# Side-chain substitutions in a minibinder against a mycobacterial peptidase C51 domain

A surface built largely from loops poses an awkward problem of recognition. Its exposed backbone groups need hydrogen-bond partners in return for the water they give up, and its glycines offer no side chains to grip. The site in this case, on a peptidase C51 domain-containing protein from Mycobacterium, was such a surface, and the binder was a 64-residue miniprotein.

Target sequence: MKRSAVLAAAAVTSALSLGASMAPAPASGDPASSISRTTDHNPFSGDFEGYCTWGAQEQIHTHTGYYIRALTGNAENWASQAQAAGWTVVNEAQPHSIAVFSSTLVGGVGHVAWVDAVNGNTITITEMNTGYGATVSNGYRTTGFHEFDTRTVAQVPGMSYILIP

Starting binder sequence: QKELTKKDHKQIFKLAKEVAKKEKTTLISIMPGKDGTALLAFEDKDGVITFYLYKDGELYKEEQ

Predicted complex (target, then binder):
């Protein structure tokens, strides 16, 4: 049984921080409202601590002070969950966003990561439990379970981005 | 047949700790599937990666 997918990696330089200085424009469904957010409960706490989804919610909280109530499922479903709940999803990388990797691209249940920086066609991401990013060429080294790390990857088809105001 | 449950995730973490201790390896990822299984990757001191499959409450070492 094979569960691997290959992500291209490239060197990256820092991109400007975007979301920390912006007031969000209201979107349909008003994702800035208190109904869309919680401040004291990671939706993945407990039995999912250490997975990429728990880590991504922690990154949102670290950068904004909130968690996103609607993001509760497998990583591959996060873009559709966010969009259905009124959050903006785009196909071109932005810093201060959640990169969503489809299960077609990375296998399993997909993957999610925080986008720290964008430089051309590469992004620098902070993530947890990236297992399907392991390749022969990188000696199967990935960001580990319950451990934040960063890496640089290329944008490829199968990625989308949830903007985090 | 089914997605992993909270009970499965607790068992996966318990078993992973036991394997890591017994084999002197580090758990580097847990890759849940959609079929009630998960693939676990462990790395030893030499950088060699070993995979285990979780299914029905047990871990099975993957060959090659």

Every structure and binding outcome described here was computed, and none was measured. A script chose the substitutions, and each design was built from and compared with the running best. At first this was the starting binder, which could not be placed on the target with confidence.

1. The first design combined K6R and K10A in the binder's first helix, where neither lysine had a reliable target contact. The variant was predicted to be about as good a binder as the running best. Its placement was also uncertain, so little could be learned from exchanging one positive side chain and trimming another. The starting binder was kept.

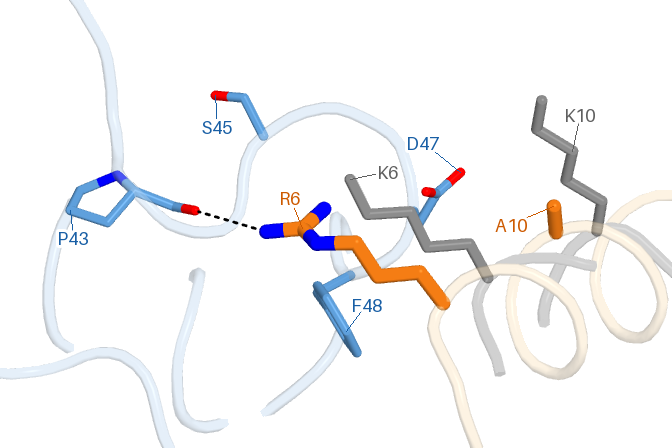
K6R and K10A near target P43, S45, D47 and F48, with old side chains in gray, new ones in orange and target residues in blue. Only one of the repeated predictions is pictured each time, with dashes for its possible hydrogen bonds; a bond that most other predictions lack is treated as absent in the text.

2. K10H replaced one of those lysines, which had no established partner, with a shorter, ring-bearing side chain. In the prediction, the variant looked like neither a better nor a worse binder than the running best. No dependable binding mode emerged in which to judge the histidine, and it was not carried forward.

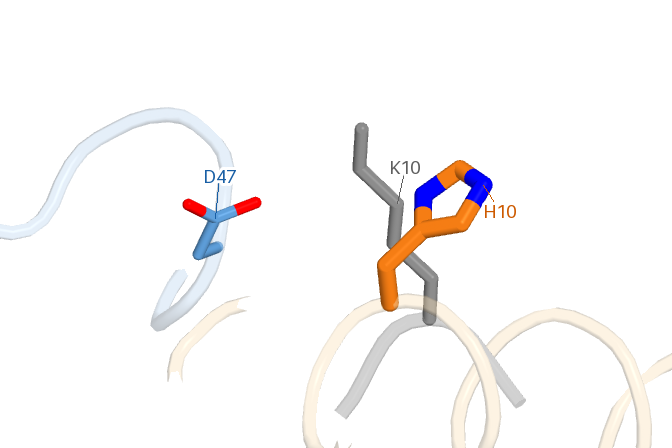
K10H beside target D47.

3. H9I put a branched hydrocarbon in place of a histidine in the same helix, again with no known contact. The substitution pushed predicted binding downward and was dropped. Isoleucine lacks the ring and hydrogen-bonding groups of histidine, but with neither binder firmly placed, the contacts could not explain the decline.

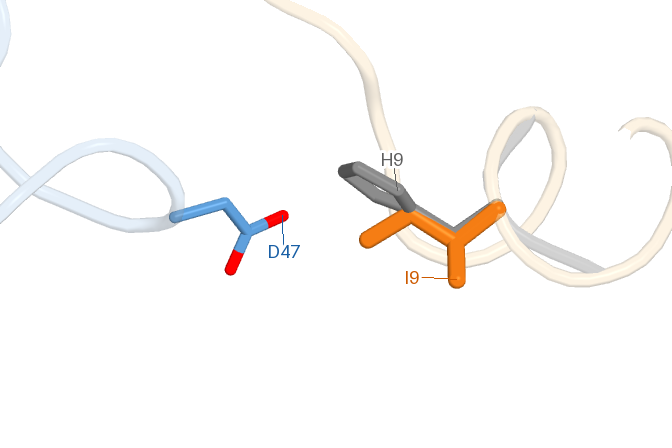
H9I near target D47, with the old binder laid onto the new pose.

4. F13N in the helix was paired with L27M in the binder's first strand; neither original residue had a defined contact. With both in place, the binder was predicted to outbind the running best by a wide margin. A credible complex appeared, in which N13 lay against target D47 and hydrogen-bonded to its backbone, while M27 rested on target F145. A small amide plausibly suited the polar loop better than a phenyl ring, and flexible methionine could adapt to an aromatic surface. The credit could not be divided, and the pair entered the running best.

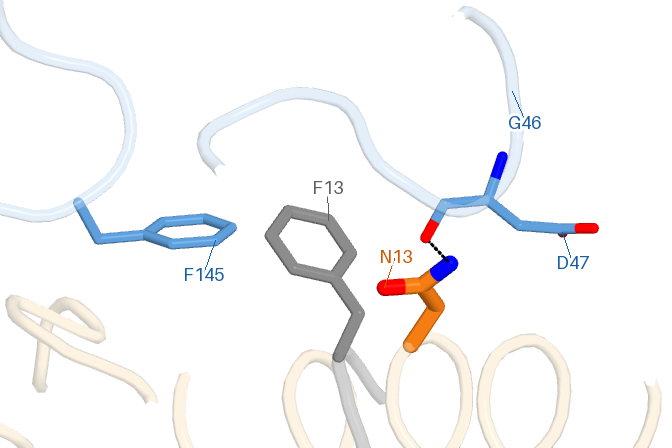
F13N with target G46, D47 and F145.

5. M27I and P32V both altered the first strand, where M27 touched target F145 and P32 lay against target Y51 and V109. Owing to the pair, the modelled complex weakened greatly. The new residues reached the same partners, but the binder shifted and its K10 lost a salt bridge to target D47. Branching close to the backbone, or the loss of proline's rigidity, may have changed how the strand sat. Neither substitution was kept.

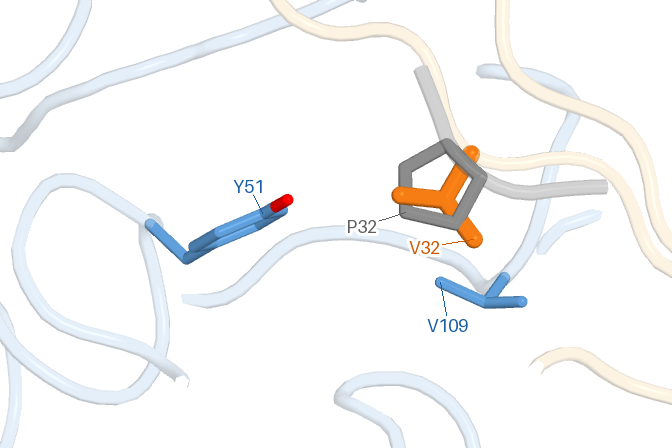
P32V with target Y51 and V109.

6. I12F enlarged a helix residue that grazed target Y51, and G33L added a side chain to a loop glycine that just reached target V109. The variant was expected to lose much of its affinity and was discarded. It had no convincing position on the target. Either larger residue might have crowded the interface, and leucine might also have disfavored a backbone turn open to glycine.

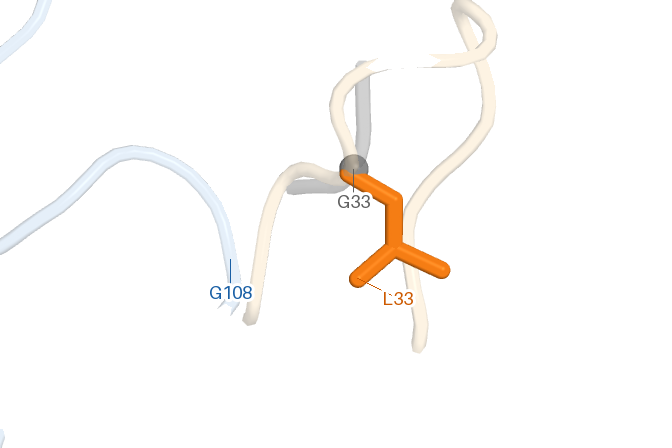
G33L near target G108.

7. The next design joined K10I to I30V. Binder K10 lay against target D47 and formed a salt bridge with it, while I30, in the first strand, packed against target Y51 and F145 and made a backbone hydrogen bond to N129. The variant was predicted to be a far worse binder than the running best, and was set aside. Its binding mode became uncertain. Isoleucine could not pair with a carboxylate, and valine offered the aromatic rings less surface; either loss could have been responsible.

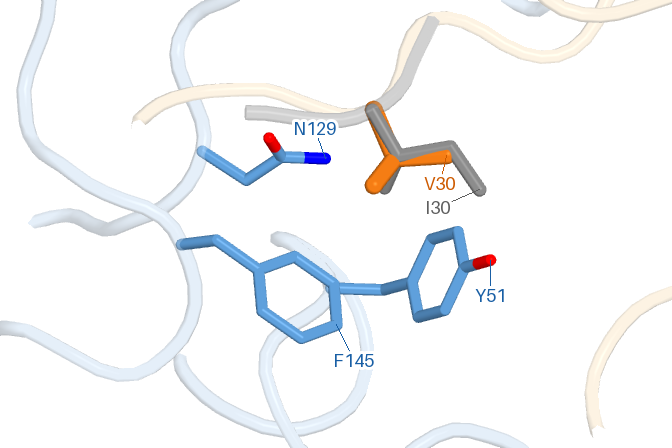
I30V with target Y51, N129 and F145.

8. H9F was combined with E43Q. Binder H9 nestled against target F48 and Y51 and hydrogen-bonded to the tyrosine, and E43, in the second strand, formed a salt bridge with target R141. The computed variant looked like a much worse binder than the running best, and could no longer be placed reliably. Each substitution roughly preserved shape while removing a polar feature, the ring nitrogens in one case and the charge in the other. Shape alone was apparently insufficient at one or both positions, and both reverted.

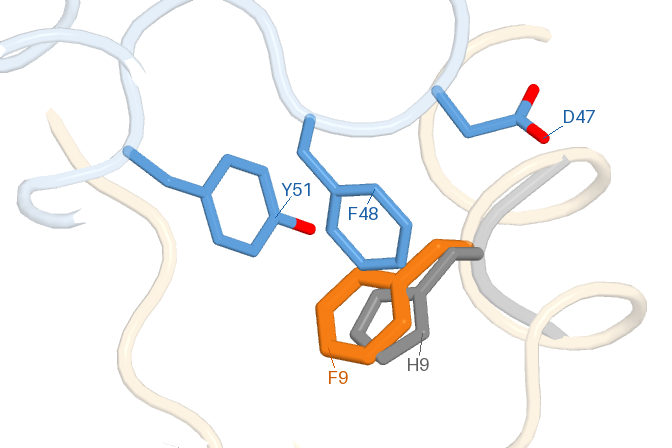
H9F with target D47, F48 and Y51, the variant laid onto the earlier design's pose.

9. M31R and I49K introduced positive charges into the first and third strands. M31 had only brushed target G131 and Y132, whereas I49 leaned on target Y140. Together the substitutions pushed predicted binding upward. R31 lay against target G108 and Y140 and hydrogen-bonded to the Y140 backbone, while K49 found no lasting partner. Arginine's reach and hydrogen-bond donors seemed well suited to exposed loop backbone, although its contribution was not isolated. Both substitutions joined the running best.

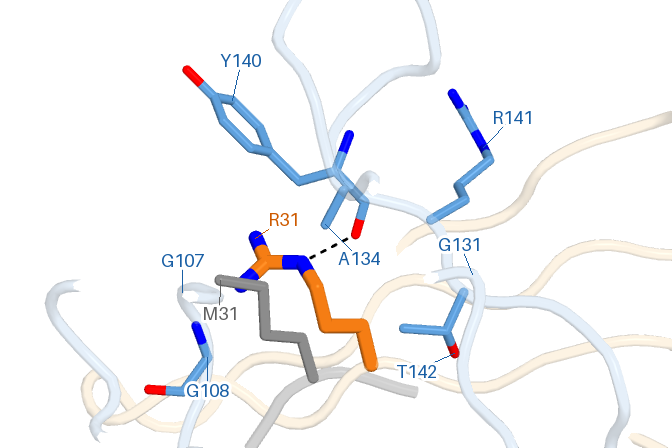
M31R among target G107, G108, G131, A134, Y140, R141 and T142.

10. I30W and R31E changed adjacent strand residues, the first seated against target Y51 and F145, the second touching G108 and bonded to the backbone of Y140. With these in place, the binder was predicted to underperform the running best severely. No trustworthy complex remained. Tryptophan may have been too large for the space beside the aromatic rings, and glutamate could not donate a hydrogen bond as arginine had. The pair was dropped.

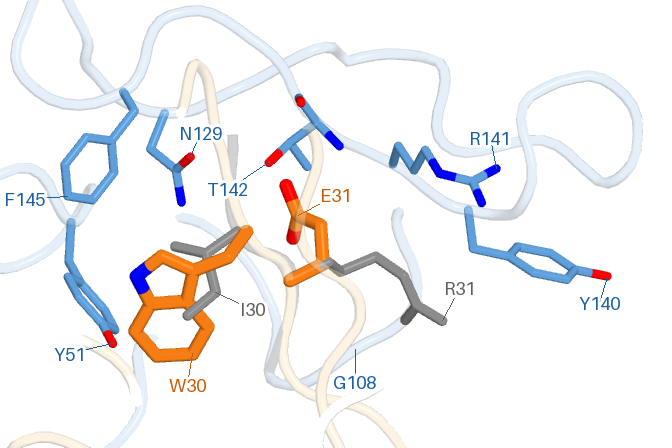
R31E and I30W with target Y51, G108, N129, Y140 and F145, the variant laid onto the earlier design's pose.

11. S29R was paired with R31I. Binder S29, in the first strand, sat against target T142 and T143 and hydrogen-bonded to the T142 backbone; R31 engaged target G108 and Y140. The predicted complex weakened sharply. R29 bonded instead to the backbone of target T130 and G131, and I31 scarcely reached G108. The new hydrogen bonds apparently did not repay the loss of the close-fitting serine, the original arginine or both, and the running best stood.

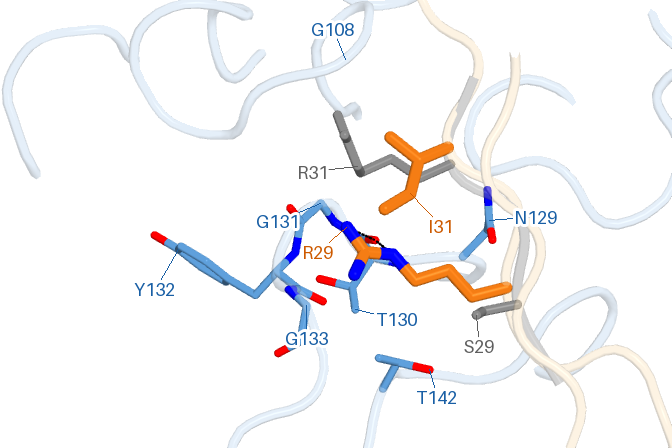
S29R and R31I with target G108, N129, T130, G131 and T142.

12. I28V and R31Y followed in the same strand. I28 made backbone-to-backbone hydrogen bonds with target G144 and F145, and R31 held its contacts with target G108 and Y140. The variant was expected to lose affinity and was not retained. V28 kept the bond to F145 but not to G144. Y31 bonded to the backbone of target V106 and G108 and touched G108, G131 and A134, while binder F51 gained contact with target G139 and Y140. The looser backbone pairing may have outweighed these gains, though the contacts gave no clear answer.

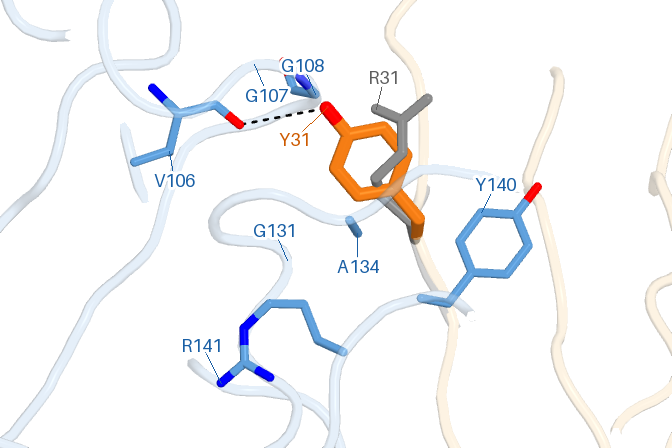
R31Y among target V106, G107, G108, G131, A134 and Y140.

13. K10F alone replaced the helix lysine, which in this running best rested against target D47. The variant was predicted to be a worse binder than the running best. F10 made only glancing contact with D47, although binder H9 now touched that residue. A nonpolar ring was probably a poor neighbor for a carboxylate, and the lysine stayed.

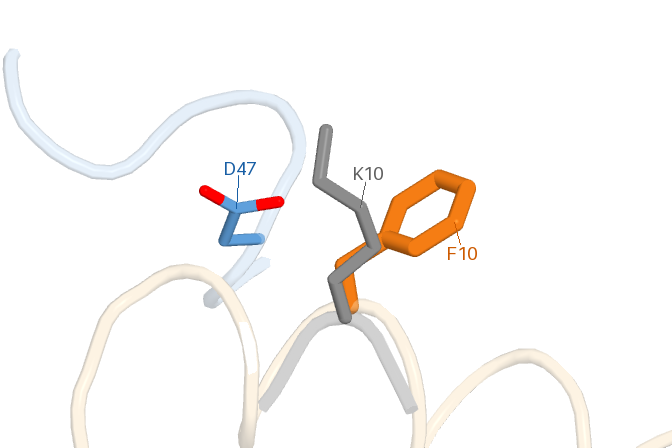
K10F beside target D47.

14. K10H put a histidine in place of the same lysine against target D47. In the model, the variant looked like a better binder than the running best, and it took over that role. H10 both packed against D47 and hydrogen-bonded to it. The comparison with phenylalanine suggested that the ring's polar nitrogens mattered. The same substitution had made no evident difference in design 2, perhaps because that binder had no settled interface to refine.

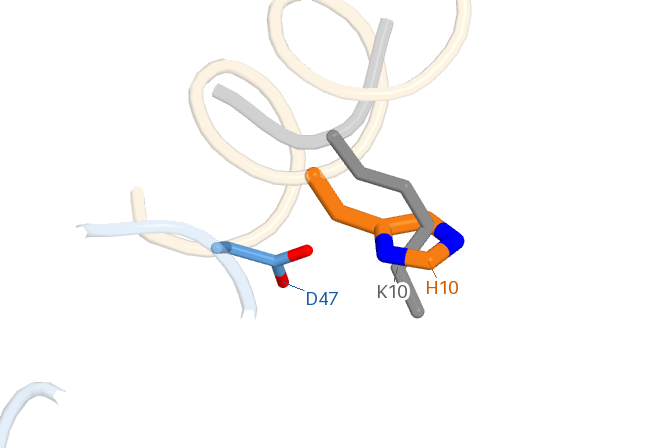
K10H beside target D47.

15. R31L and P32A altered the end of the first strand. R31 by now only skimmed target V106, G107, G108 and A134, and P32 lay on target V109. The pair pushed predicted binding steeply downward, leaving the binder without a secure position. As in design 5, replacing the proline may have relaxed a useful backbone shape, but the loss of arginine could also have contributed. Both were restored.

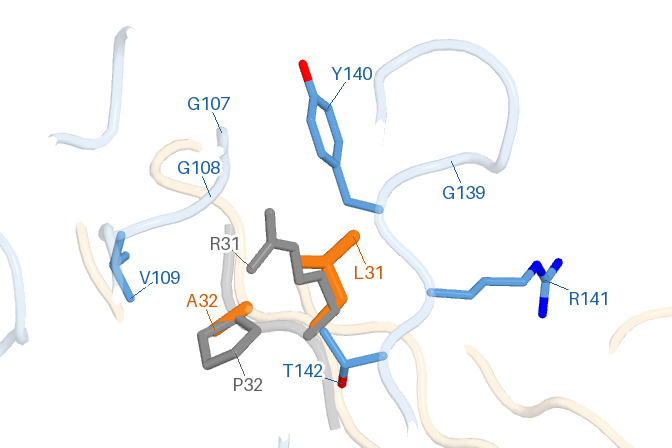
R31L and P32A with target G107, G108, V109 and Y140, the variant laid onto the earlier design's pose.

16. I28M was combined with E62A. I28 paired through its backbone with target F145, and E62, in a binder loop, had no persistent target contact. With these in place, the binder was predicted to fall far short of the running best, and the pair was dropped. M28 kept the backbone bond and A62 remained without a partner, so the contacts did not explain the result. Methionine may have supported the strand less well than isoleucine.

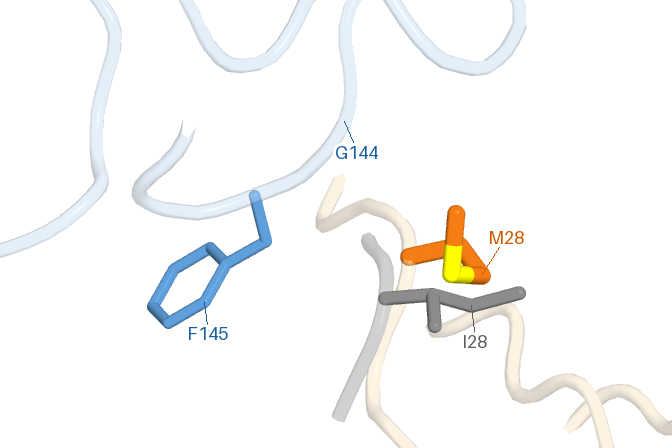
I28M with target G144 and F145.

The best binder overall was design 14, carrying K10H, F13N, L27M, M31R and I49K. It had a confidently modelled interface and was predicted to bind far better than the starting sequence.

Final binder sequence: QKELTKKDHHQINKLAKEVAKKEKTTMISIRPGKDGTALLAFEDKDGVKTFYLYKDGELYKEEQ

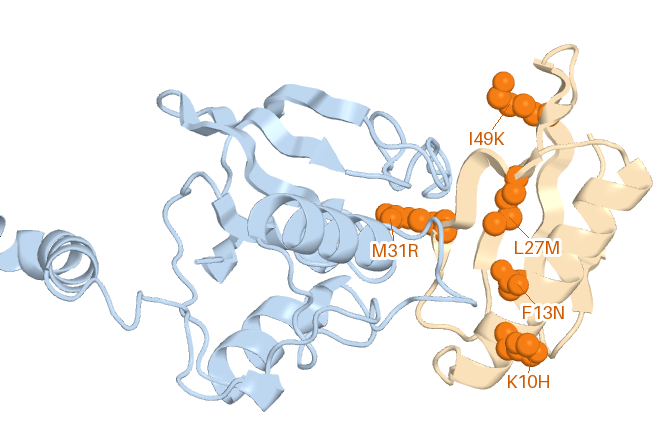
The final complex, with the target in pale blue, the binder in pale orange and the side chains that differ from the start as orange spheres.

The predictions favored a binder that met this target with a polar helix face and a closely fitted strand. On the helix, H9 served target F48 and Y51 with a ring able to hydrogen-bond, while H10 and N13 supplied compact polar neighbors for target D47. Of these, the preference for histidine at position 10 had been shown by a single substitution.

On the strand, the models favored flexible M27 against target F145, I28 pairing with the F145 backbone, small S29 beside T142, and P32 on V109. I30 provided a medium-sized hydrophobe against target Y51 and F145, along with a backbone bond to N129. In the following loop, binder K34 formed a salt bridge with target E76 and a hydrogen bond with S103, though it was never varied. Arginine was the favored residue at position 31, despite its light final contacts.

The predictions disfavored nonpolar side chains at binder positions 9 and 10, added bulk at 12 together with 33, resizing residues 28 to 30, and replacing R31 or P32. Most of these warnings came from paired substitutions, so they applied more firmly to the combinations than to any one residue.